The target is an exonuclease from Mariprofundus sp. NF.

Target sequence: MITILDFEASGLEPDSYPIQVAWNVGDEITSFLINPMTADDWDWWSSESELVHGIPRDFLIEHGSHIQDVAAAMVEHLSGTLVYSDAVSFDSFWCRRLFDAAGVQDKLLWRDFWFRINEGRPDSIPSSISWECGEWRRQLKQEALRNVILPEHKADNDVRIRMEIFRLATSG

Starting binder, an 80-residue miniprotein: SIDVAGMTNAERLALRDELIPELLALNDQRTAAKGAGDAALARRIRARMREILKIDNEIKLNLGYLEPEDYAIGSKEFDR

A model of the two together, with the target as the first chain:
């Protein structure tokens, strides 16, 4: 099993910050809500992003973990390993925001999740960017959603769904 | 000004991969400018970072134009 990581963020701005992170090591998922009050100047908030992830800011303050605990766990589990994300441009940035705020050096090695899935495409599909490959990936996701009966748009649920997509793509 | 919608998916992915290290470097440069008290430089860097994030989001949305939720890269996108 590859290591998959997902972030949820307060928005899509330079001042946005991570609010939830999840990843797997083997079959085990680690997940944190992130308390924005444990970082300096993490005040930016998007109502549009909240409509998607469903996590009120007050809930993060009450139940979220300290940024240093989150960053320490990420370093312990993920340093020196390949980390697969379906949104590497955003997730690498959210990771950097977290590690900067926690005073931790970012040494994570990012890889594209869907490029890894494409390696399992059937021989009848000639290109990873074709309509046929897109349809194959859609079918994998639909089957994963049927097998993993969890709502999307929570970082831990999304990691579990992608673990199932990977299992389906590689189980042959 | 960048026409992401007119690109091929290969061009969009190449642009994304080029912009990742730029965004991370600008984030470091913005922190340094704030620490030096150079508010004008910090604002210019923030403006470029915001532009990059908009381009990243536009790439994400266009990579999904066949089946927005299911397209290979950035599977969380919505159609325009």
């Amino acid at each position: 099993m590859i290591t998959i990581l997902d972030f949820e963020a307060s928005g899509l701005e330079p001042d946005s910050y991570p609010i939830q992170v999840a990843w797997n090591v083997g079959d085990e998922i680690t997940s944190f809500l992130i308390n924005p009050m444990t970082a300096d100047d993490w005040d930016w908030w998007s109502s549009e992003s909240e409509l998607v992830h469903g996590i009120p800011r007050d809930f993060l303050i009450e139940h979220g973990s300290h940024i240093q605990d989150v960053a320490a766990a990420m370093v312990e589990h993920l340093s020196g390993t390949l980390v697969y994300s379906d949104a590497v441009s955003f997730d690498s940035f959210w990771c950097r925001r977290l590690f900067d705020a926690a005073g931790v050096q970012d040494k994570l090695l990012w890889r594209d999740f869907w490029f890894r899935i494409n390696e399992g495409r059937p021989d009848s599909i000639p290109s990873s960017i074709s309509w046929e490959c897109g349809e194959w990936r859609r079918q994998l996701k639909q089957e994963a959603l049927r097998n993993v009966i969890l709502p999307e748009h929570k970082a831990d649920n999304d990691v579990r769904i992608r673990m199932e997509i990977f299992r389906l793509a590689t189980s042959g | 000004s960048i026409d992401v919608a007119g690109m091929t998916n290969a061009e969009r992915l190449a642009l994304r991969d080029e912009l990742i290290p730029e965004l991370l470097a600008l984030n470091d440069q913005r922190t340094a400018a704030k620490g030096a008290g150079d508010a004008a430089l910090a604002r210019r860097i923030r403006a470029r970072m915001r532009e990059i994030l908009k381009i990243d989001n536009e790439i994400k949305l266009n990579l999904g134009y066949l089946e927005p939720e299911d397209y290979a890269i950035g599977s969380k996108e919505f159609d325009r």

All structures and binding effects described here are computed predictions, not measurements.

## Round 1: R16Q and D70W

With R16Q and D70W, predicted affinity falls. The binder's Arg16, in helix 1, forms a salt bridge with the target's Asp112, whereas neutral glutamine finds no lasting partner. In helix 3, Trp70 reaches the target's Val52 and hydrogen-bonds to His153, more than the aspartate manages. The lost charge pair may outweigh this gain, but the binder also moves. The starting design stays.

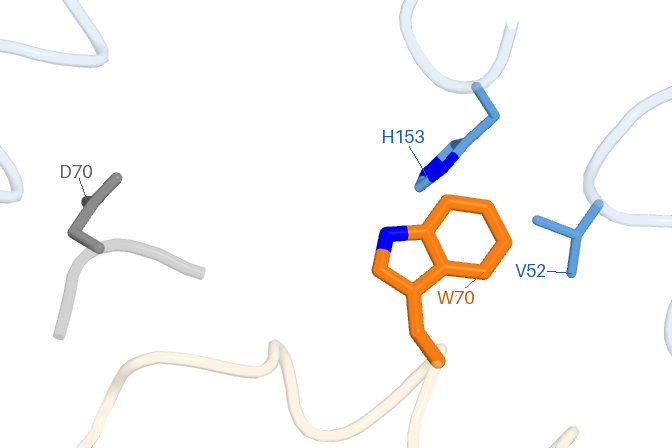
D70W near the target's Val52 and His153, with the old binder overlaid on the new pose, the old side chain gray, the new one orange and target residues blue. These views use one predicted model apiece and draw its polar contacts as dashes; the text counts only contacts that most of the models share.

## Round 2: L13F and K60R

Combining L13F with K60R makes the modelled interaction stronger. In helix 1, phenylalanine keeps leucine's contact with the target's Phe115 and offers it an aromatic surface. In helix 2, Arg60 touches the target's Ala87 as well as Phe90. The binder resettles, and its Asn9, Asp56 and Tyr65 gain hydrogen bonds to the target's Ile129 backbone, Ser89 and Asp112, respectively. Either replacement could be responsible, and both are carried forward.

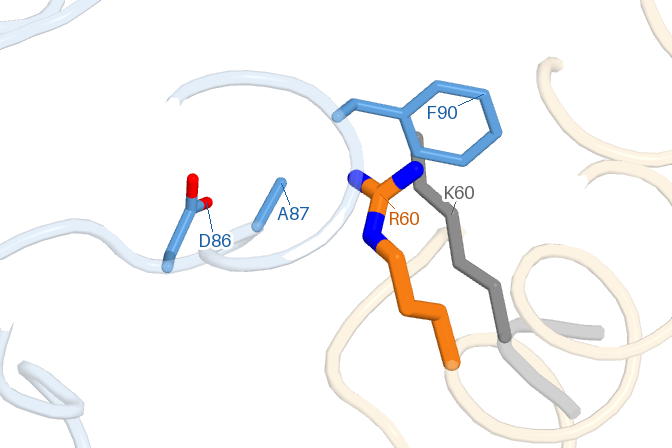
K60R beside the target's Asp86, Ala87 and Phe90.

## Round 3: L24V

L24V sharply lowers predicted affinity and is dropped. Leu24 in helix 1 lies against the target's Phe93 and Arg96, but the shorter valine reaches only Arg96. As the binder moves, its Leu53 also leaves Phe93 and its Tyr65 leaves the target's Asp112. Leucine's length probably helps cover the Phe93 ring and seat the binder.

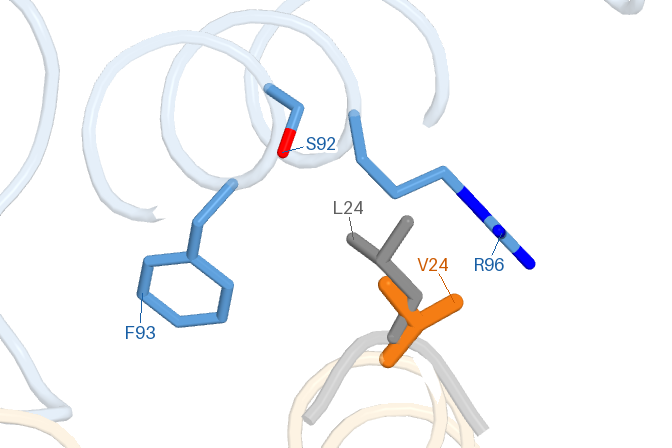
L24V with the target's Ser92, Phe93 and Arg96.

## Round 4: L53F and E77Q

L53F with E77Q leaves predicted affinity about level. Leu53 in helix 2 touches the target's Glu13, Pro14, Phe90 and Phe93, and phenylalanine adds Leu12. In helix 3, Gln77 preserves glutamate's hydrogen bonds to the target's Ser46, Ser49 and Leu12 backbone, but gives up Gly11 and Trp44. Gains and losses may cancel, and neither replacement is kept.

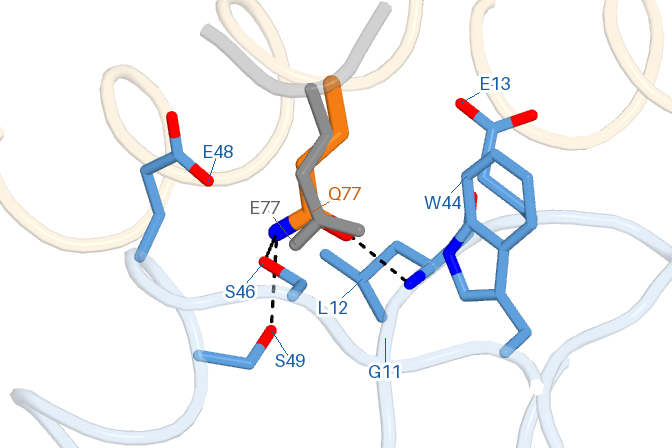
E77Q among the target's Gly11, Leu12, Glu13, Trp44, Ser46, Glu48 and Ser49.

## Round 5: I20Q and R60L

The modelled interaction gets much weaker with I20Q and R60L, so both are discarded. Gln20 in helix 1 stays against the target's Ser89 and adds a hydrogen bond to Ser92, while Leu60 keeps arginine's contacts with Ala87 and Phe90. These local contacts do not explain the fall. The binder repositions, however, and its Ile73 loses the target's Glu48 while its Glu77 loses Gly11 and the Leu12 backbone bond.

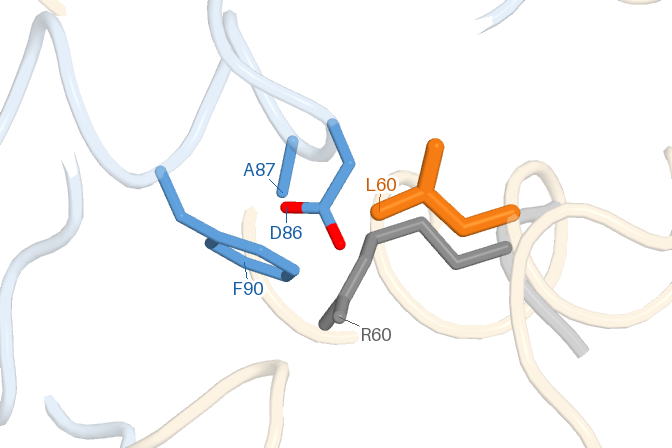
R60L next to the target's Asp86, Ala87 and Phe90.

## Round 6: N9L and Y65F

A variant with N9L and Y65F underperforms in silico and is set aside. Leu9 in helix 1 touches the target's Ile129 but cannot make asparagine's hydrogen bond to its backbone. The binder's loop residue Tyr65 bonds to the target's Asp112 and rests against Trp114; phenylalanine, lacking the hydroxyl, holds neither. Either lost bond could contribute, as could the accompanying change in pose.

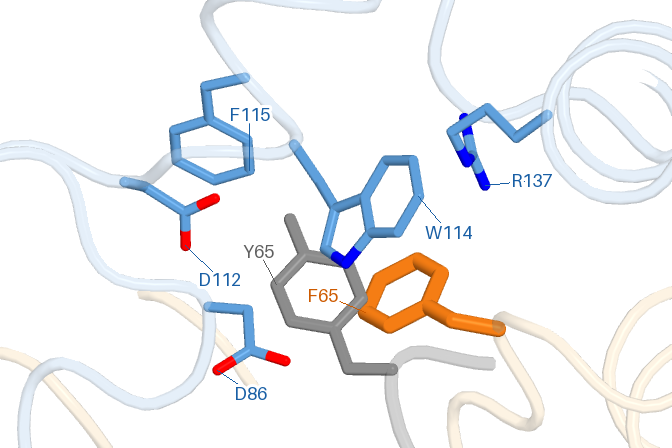
Y65F with the target's Asp86, Asp112, Trp114, Phe115 and Arg137.

## Round 7: R16Q and F78Q

Predicted affinity drops steeply with R16Q and F78Q, and neither is retained. Gln16 again forfeits the salt bridge to the target's Asp112 and only grazes Ser89. In helix 3, polar Gln78 abandons phenylalanine's hydrophobic contact with the target's Leu12. The binder moves, and its Tyr65 lets go of Asp112 too. Both R16Q variants fare poorly, suggesting that the charge matters, though it is never removed alone.

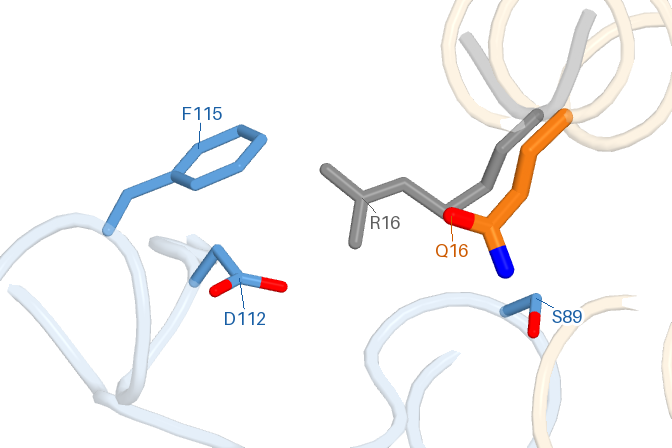
R16Q with the target's Ser89, Asp112 and Phe115.

## Round 8: A10E

A10E outperforms the best design so far in silico and is adopted. Ala10 in helix 1 has no stable partner, whereas glutamate reaches the target's Ile129. No salt bridge appears, so its length may matter more than its charge. Farther away, the binder's Glu77 gains a hydrogen bond to the target's Trp44 and its Phe78 meets Glu13, which may also help.

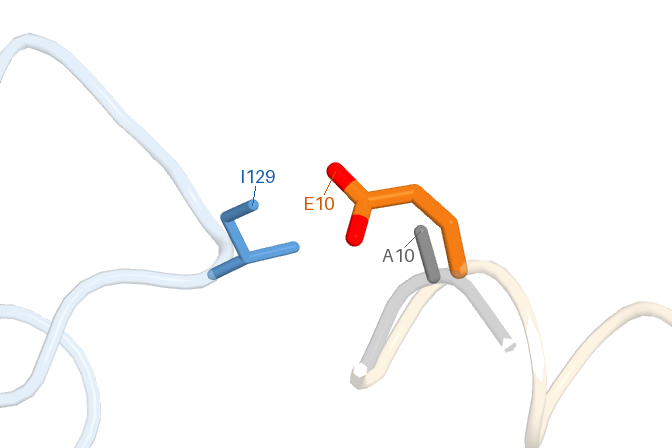
A10E beside the target's Ile129.

## Round 9: L23K and I73R

L23K and I73R together make little difference to the modelled interaction. Lys23 in helix 1 keeps leucine's contact with the target's Phe93 and adds a hydrogen bond to the Ser89 backbone. Arg73 in helix 3 touches the target's Glu48 and Val52, as isoleucine does. The carbon stems of these charged side chains can apparently stand in for the hydrophobic ones. The pair is not kept.

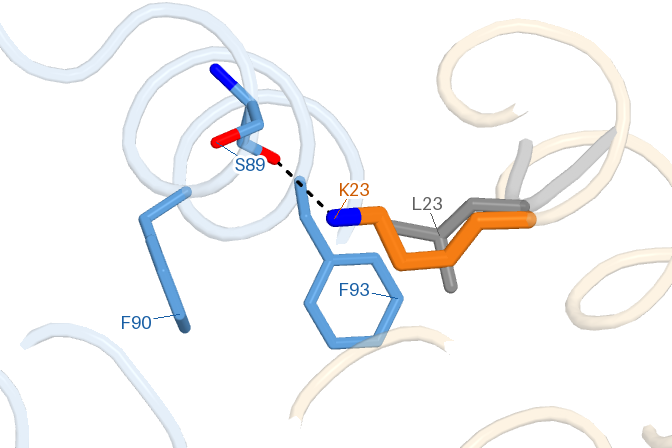
L23K near the target's Ser89, Phe90 and Phe93.

## Round 10: R60Y and D70N

R60Y plus D70N weakens the modelled interaction, and both are dropped. Tyr60 adds the target's Phe90 to arginine's contact with Ala87, while Asn70 loses aspartate's faint touch on Val52 and His153. The binder changes position, with its Asp56 losing the bond to the target's Ser89 and its Asn57 leaving Phe90. The rigid ring may gain its contact at these neighbours' expense.

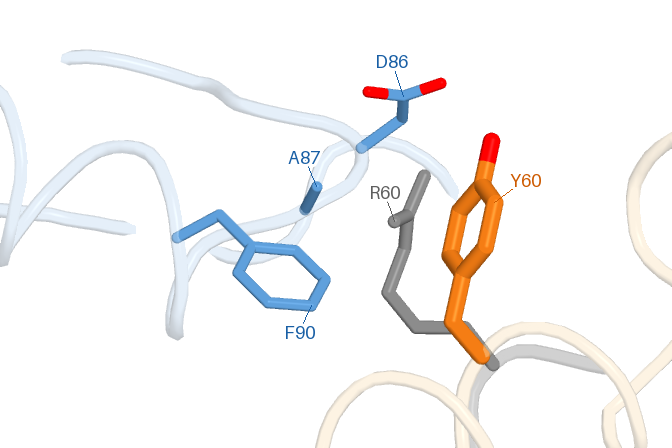
R60Y alongside the target's Asp86, Ala87 and Phe90.

## Round 11: L53F

With L53F alone, predicted affinity falls, so leucine stays. The ring adds the target's Leu12 and Glu13 to the existing contacts with Pro14, Phe90 and Phe93. However, the binder's Asn27 loses its hydrogen bond to the target's Asp100, and its Asn57 leaves Phe90. Extra bulk seems to disturb the surrounding fit. The level result in round 4 may reflect the accompanying E77Q or the absence of Glu10 from that binder.

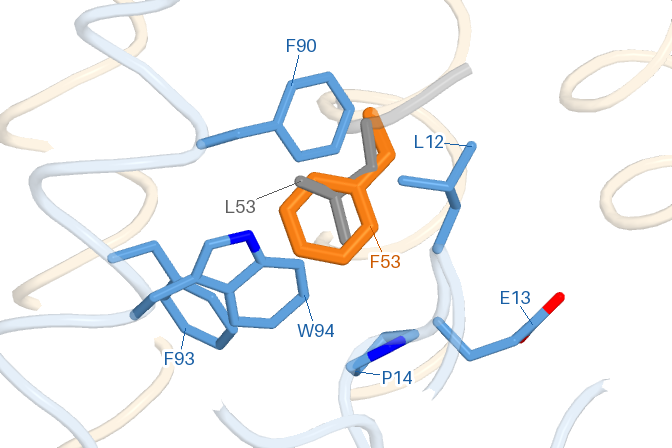
L53F amid the target's Leu12, Glu13, Pro14, Phe90, Phe93 and Trp94.

## Round 12: N57Q and D70N

Predicted affinity holds roughly steady with N57Q and D70N, and the best design so far stands. Gln57 in helix 2 touches the target's Phe90 just as asparagine does, and Asn70 skims Val52 and His153 like aspartate. This tolerance makes Tyr60 the likelier cause of the decline in round 10.

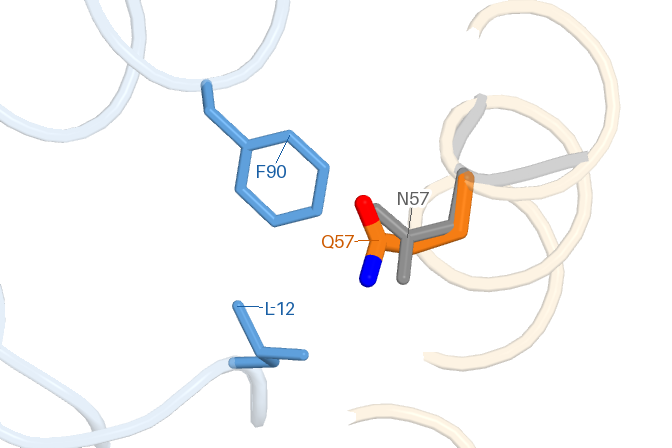
N57Q near the target's Leu12 and Phe90.

## Round 13: L24E and L53W

The binder carrying L24E and L53W underperforms in silico and is not pursued. Glu24 leaves the target's Phe93 and Arg96 for a salt bridge with Lys107. Trp53 keeps leucine's partners and adds the target's Glu13 and Ser89, bonding to the latter's backbone. Meanwhile the binder's Leu23 loses Phe93, and its Arg46 loses a salt bridge to Glu13. Uncovering Phe93 and crowding position 53 are both plausible costs.

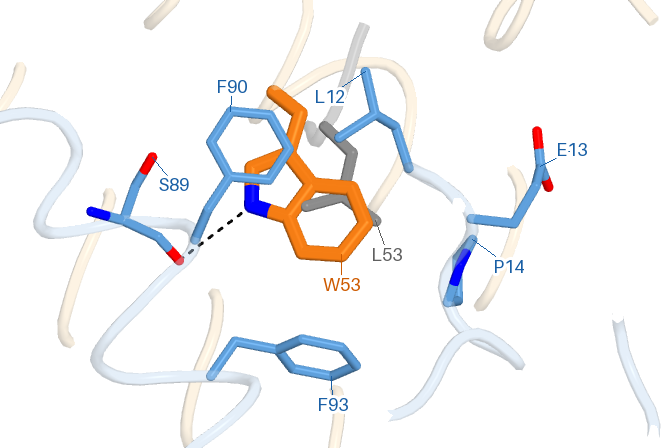
L53W with the target's Leu12, Glu13, Pro14, Ser89, Phe90 and Phe93.

## Round 14: D56A and R80K

D56A and R80K make the modelled interaction far weaker, and both are discarded. In helix 2, Ala56 still touches the target's Phe90 but cannot reproduce aspartate's hydrogen bond to Ser89. At the binder's C-terminus, Arg80 forms a salt bridge with the target's Glu48, which the shorter lysine only brushes despite having the same charge. Either polar link, or both, may account for the loss.

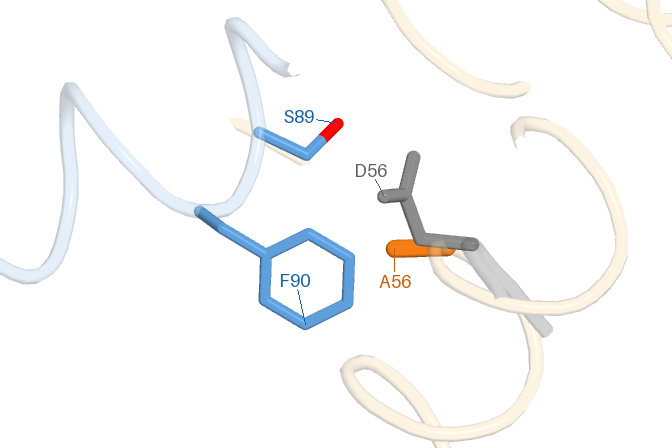
D56A beside the target's Ser89 and Phe90.

## Round 15: N57L and Y65A

N57L with Y65A performs about as well in silico as the best design so far, which remains in place. Leu57 keeps the target's Phe90 and adds a hydrophobic contact with Leu12. Ala65 loses the bond to the target's Asp112 and only grazes Asp86 and Trp114. Either Leu57 compensates, or the binder's Tyr65 matters less than round 6 might suggest.

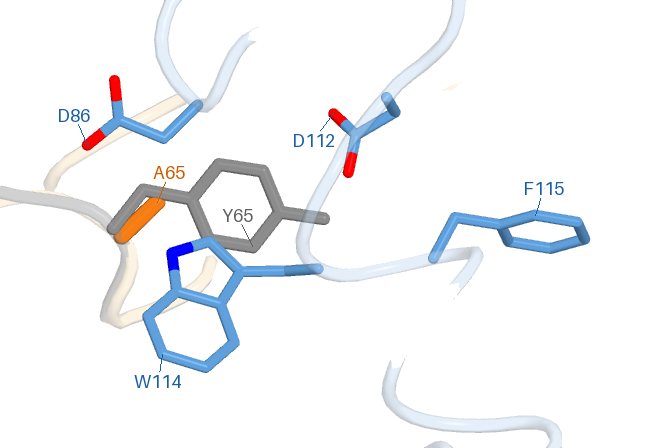
Y65A with the target's Asp86, Asp112, Trp114 and Phe115.

## Round 16: I20R and G74L

With I20R and G74L, predicted affinity rises. Arg20 retains isoleucine's contacts with the target's Val88 and Ser89, extends to Trp110 and hydrogen-bonds to Ser92. In helix 3, Gly74 hardly reaches the target's Leu12, whereas leucine rests against Ser49 and Val52 and generally suits a helix better. The binder's Arg60 and Asp70 also gain hydrogen bonds to the target's Asp86 backbone and His153, respectively. Both replacements are carried forward, with their separate contributions unknown.

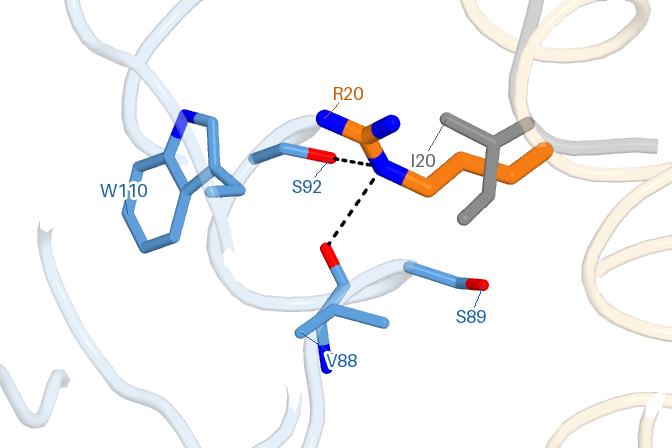
I20R among the target's Val88, Ser89, Ser92 and Trp110.

## Round 17: E10Y and R60L

E10Y and R60L leave the modelled interaction essentially unchanged and are not adopted. Tyr10 loses glutamate's contact with the target's Ile129. Leu60 stays against the target's Ala87 and trades the Asp86 backbone bond for contact with Phe90, perhaps offsetting the losses. Leucine is tolerated here, so the fall in round 5 probably depends on its context.

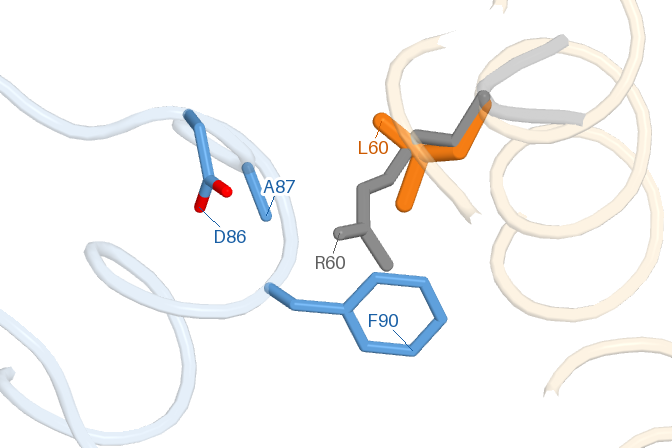
R60L with the target's Asp86, Ala87 and Phe90.

## Round 18: R20Q and L74I

Predicted affinity scarcely changes with R20Q and L74I, so neither is kept. Gln20 gives up the target's Trp110 but preserves Val88, Ser89 and the hydrogen bond to Ser92. Ile74 stays on the target's Val52 and exchanges Ser49 for Leu12. In this setting, position 20 seems not to need a charge, and either hydrophobic isomer serves at 74.

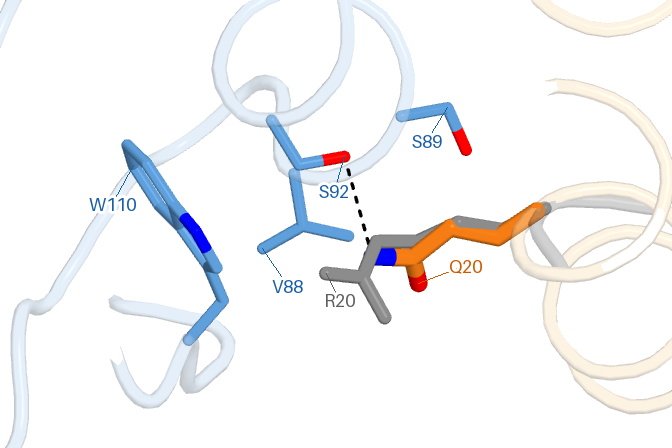
R20Q near the target's Val88, Ser89, Ser92 and Trp110.

## The resulting design and its interface

The best design overall comes from round 16 and carries A10E, L13F, I20R, K60R and G74L. Its predicted affinity is far above that of the start, and its interface is modelled with confidence.

Final sequence: SIDVAGMTNEERFALRDELRPELLALNDQRTAAKGAGDAALARRIRARMREILKIDNEIRLNLGYLEPEDYAILSKEFDR

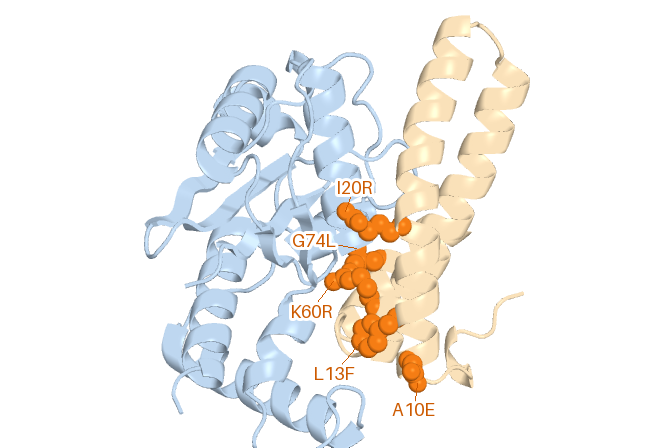
The final complex, with the target pale blue, the binder pale orange and side chains that differ from the start as orange spheres.

The predictions favor hydrophobic cover of the target's Pro14, Phe90 and Phe93, supplied by binder positions 23, 24, 49 and 53. Leucine suits 24 and 53 best among the residues tried. They also favor designs with phenylalanine at 13 against the target's Phe115, glutamate at 10 reaching Ile129, a long hydrogen-bonding side chain at 20 for Ser92, and leucine or isoleucine at 74 against Val52.

Around this core, the favored designs keep the binder's Arg16 paired with the target's Asp112, Arg80 with Glu48, and Asp56 with Ser89. The binder's Glu77 and Phe78 hold the target's loop around Leu12. Evidence for these comes from paired replacements, so their individual weights are uncertain. The binder's Arg30, Arg46 and Arg50 meet the target's acidic Glu13 and Asp15, but are never varied. Binder positions 57 and 73 look more permissive, and 60 can take arginine or, in some settings, leucine.

The predictions argue against shortening the binder's Leu24, placing large rings at 53 or probably 60, and giving up the salt bridges at 16 and 80. An added contact is worth little if neighbouring residues lose theirs.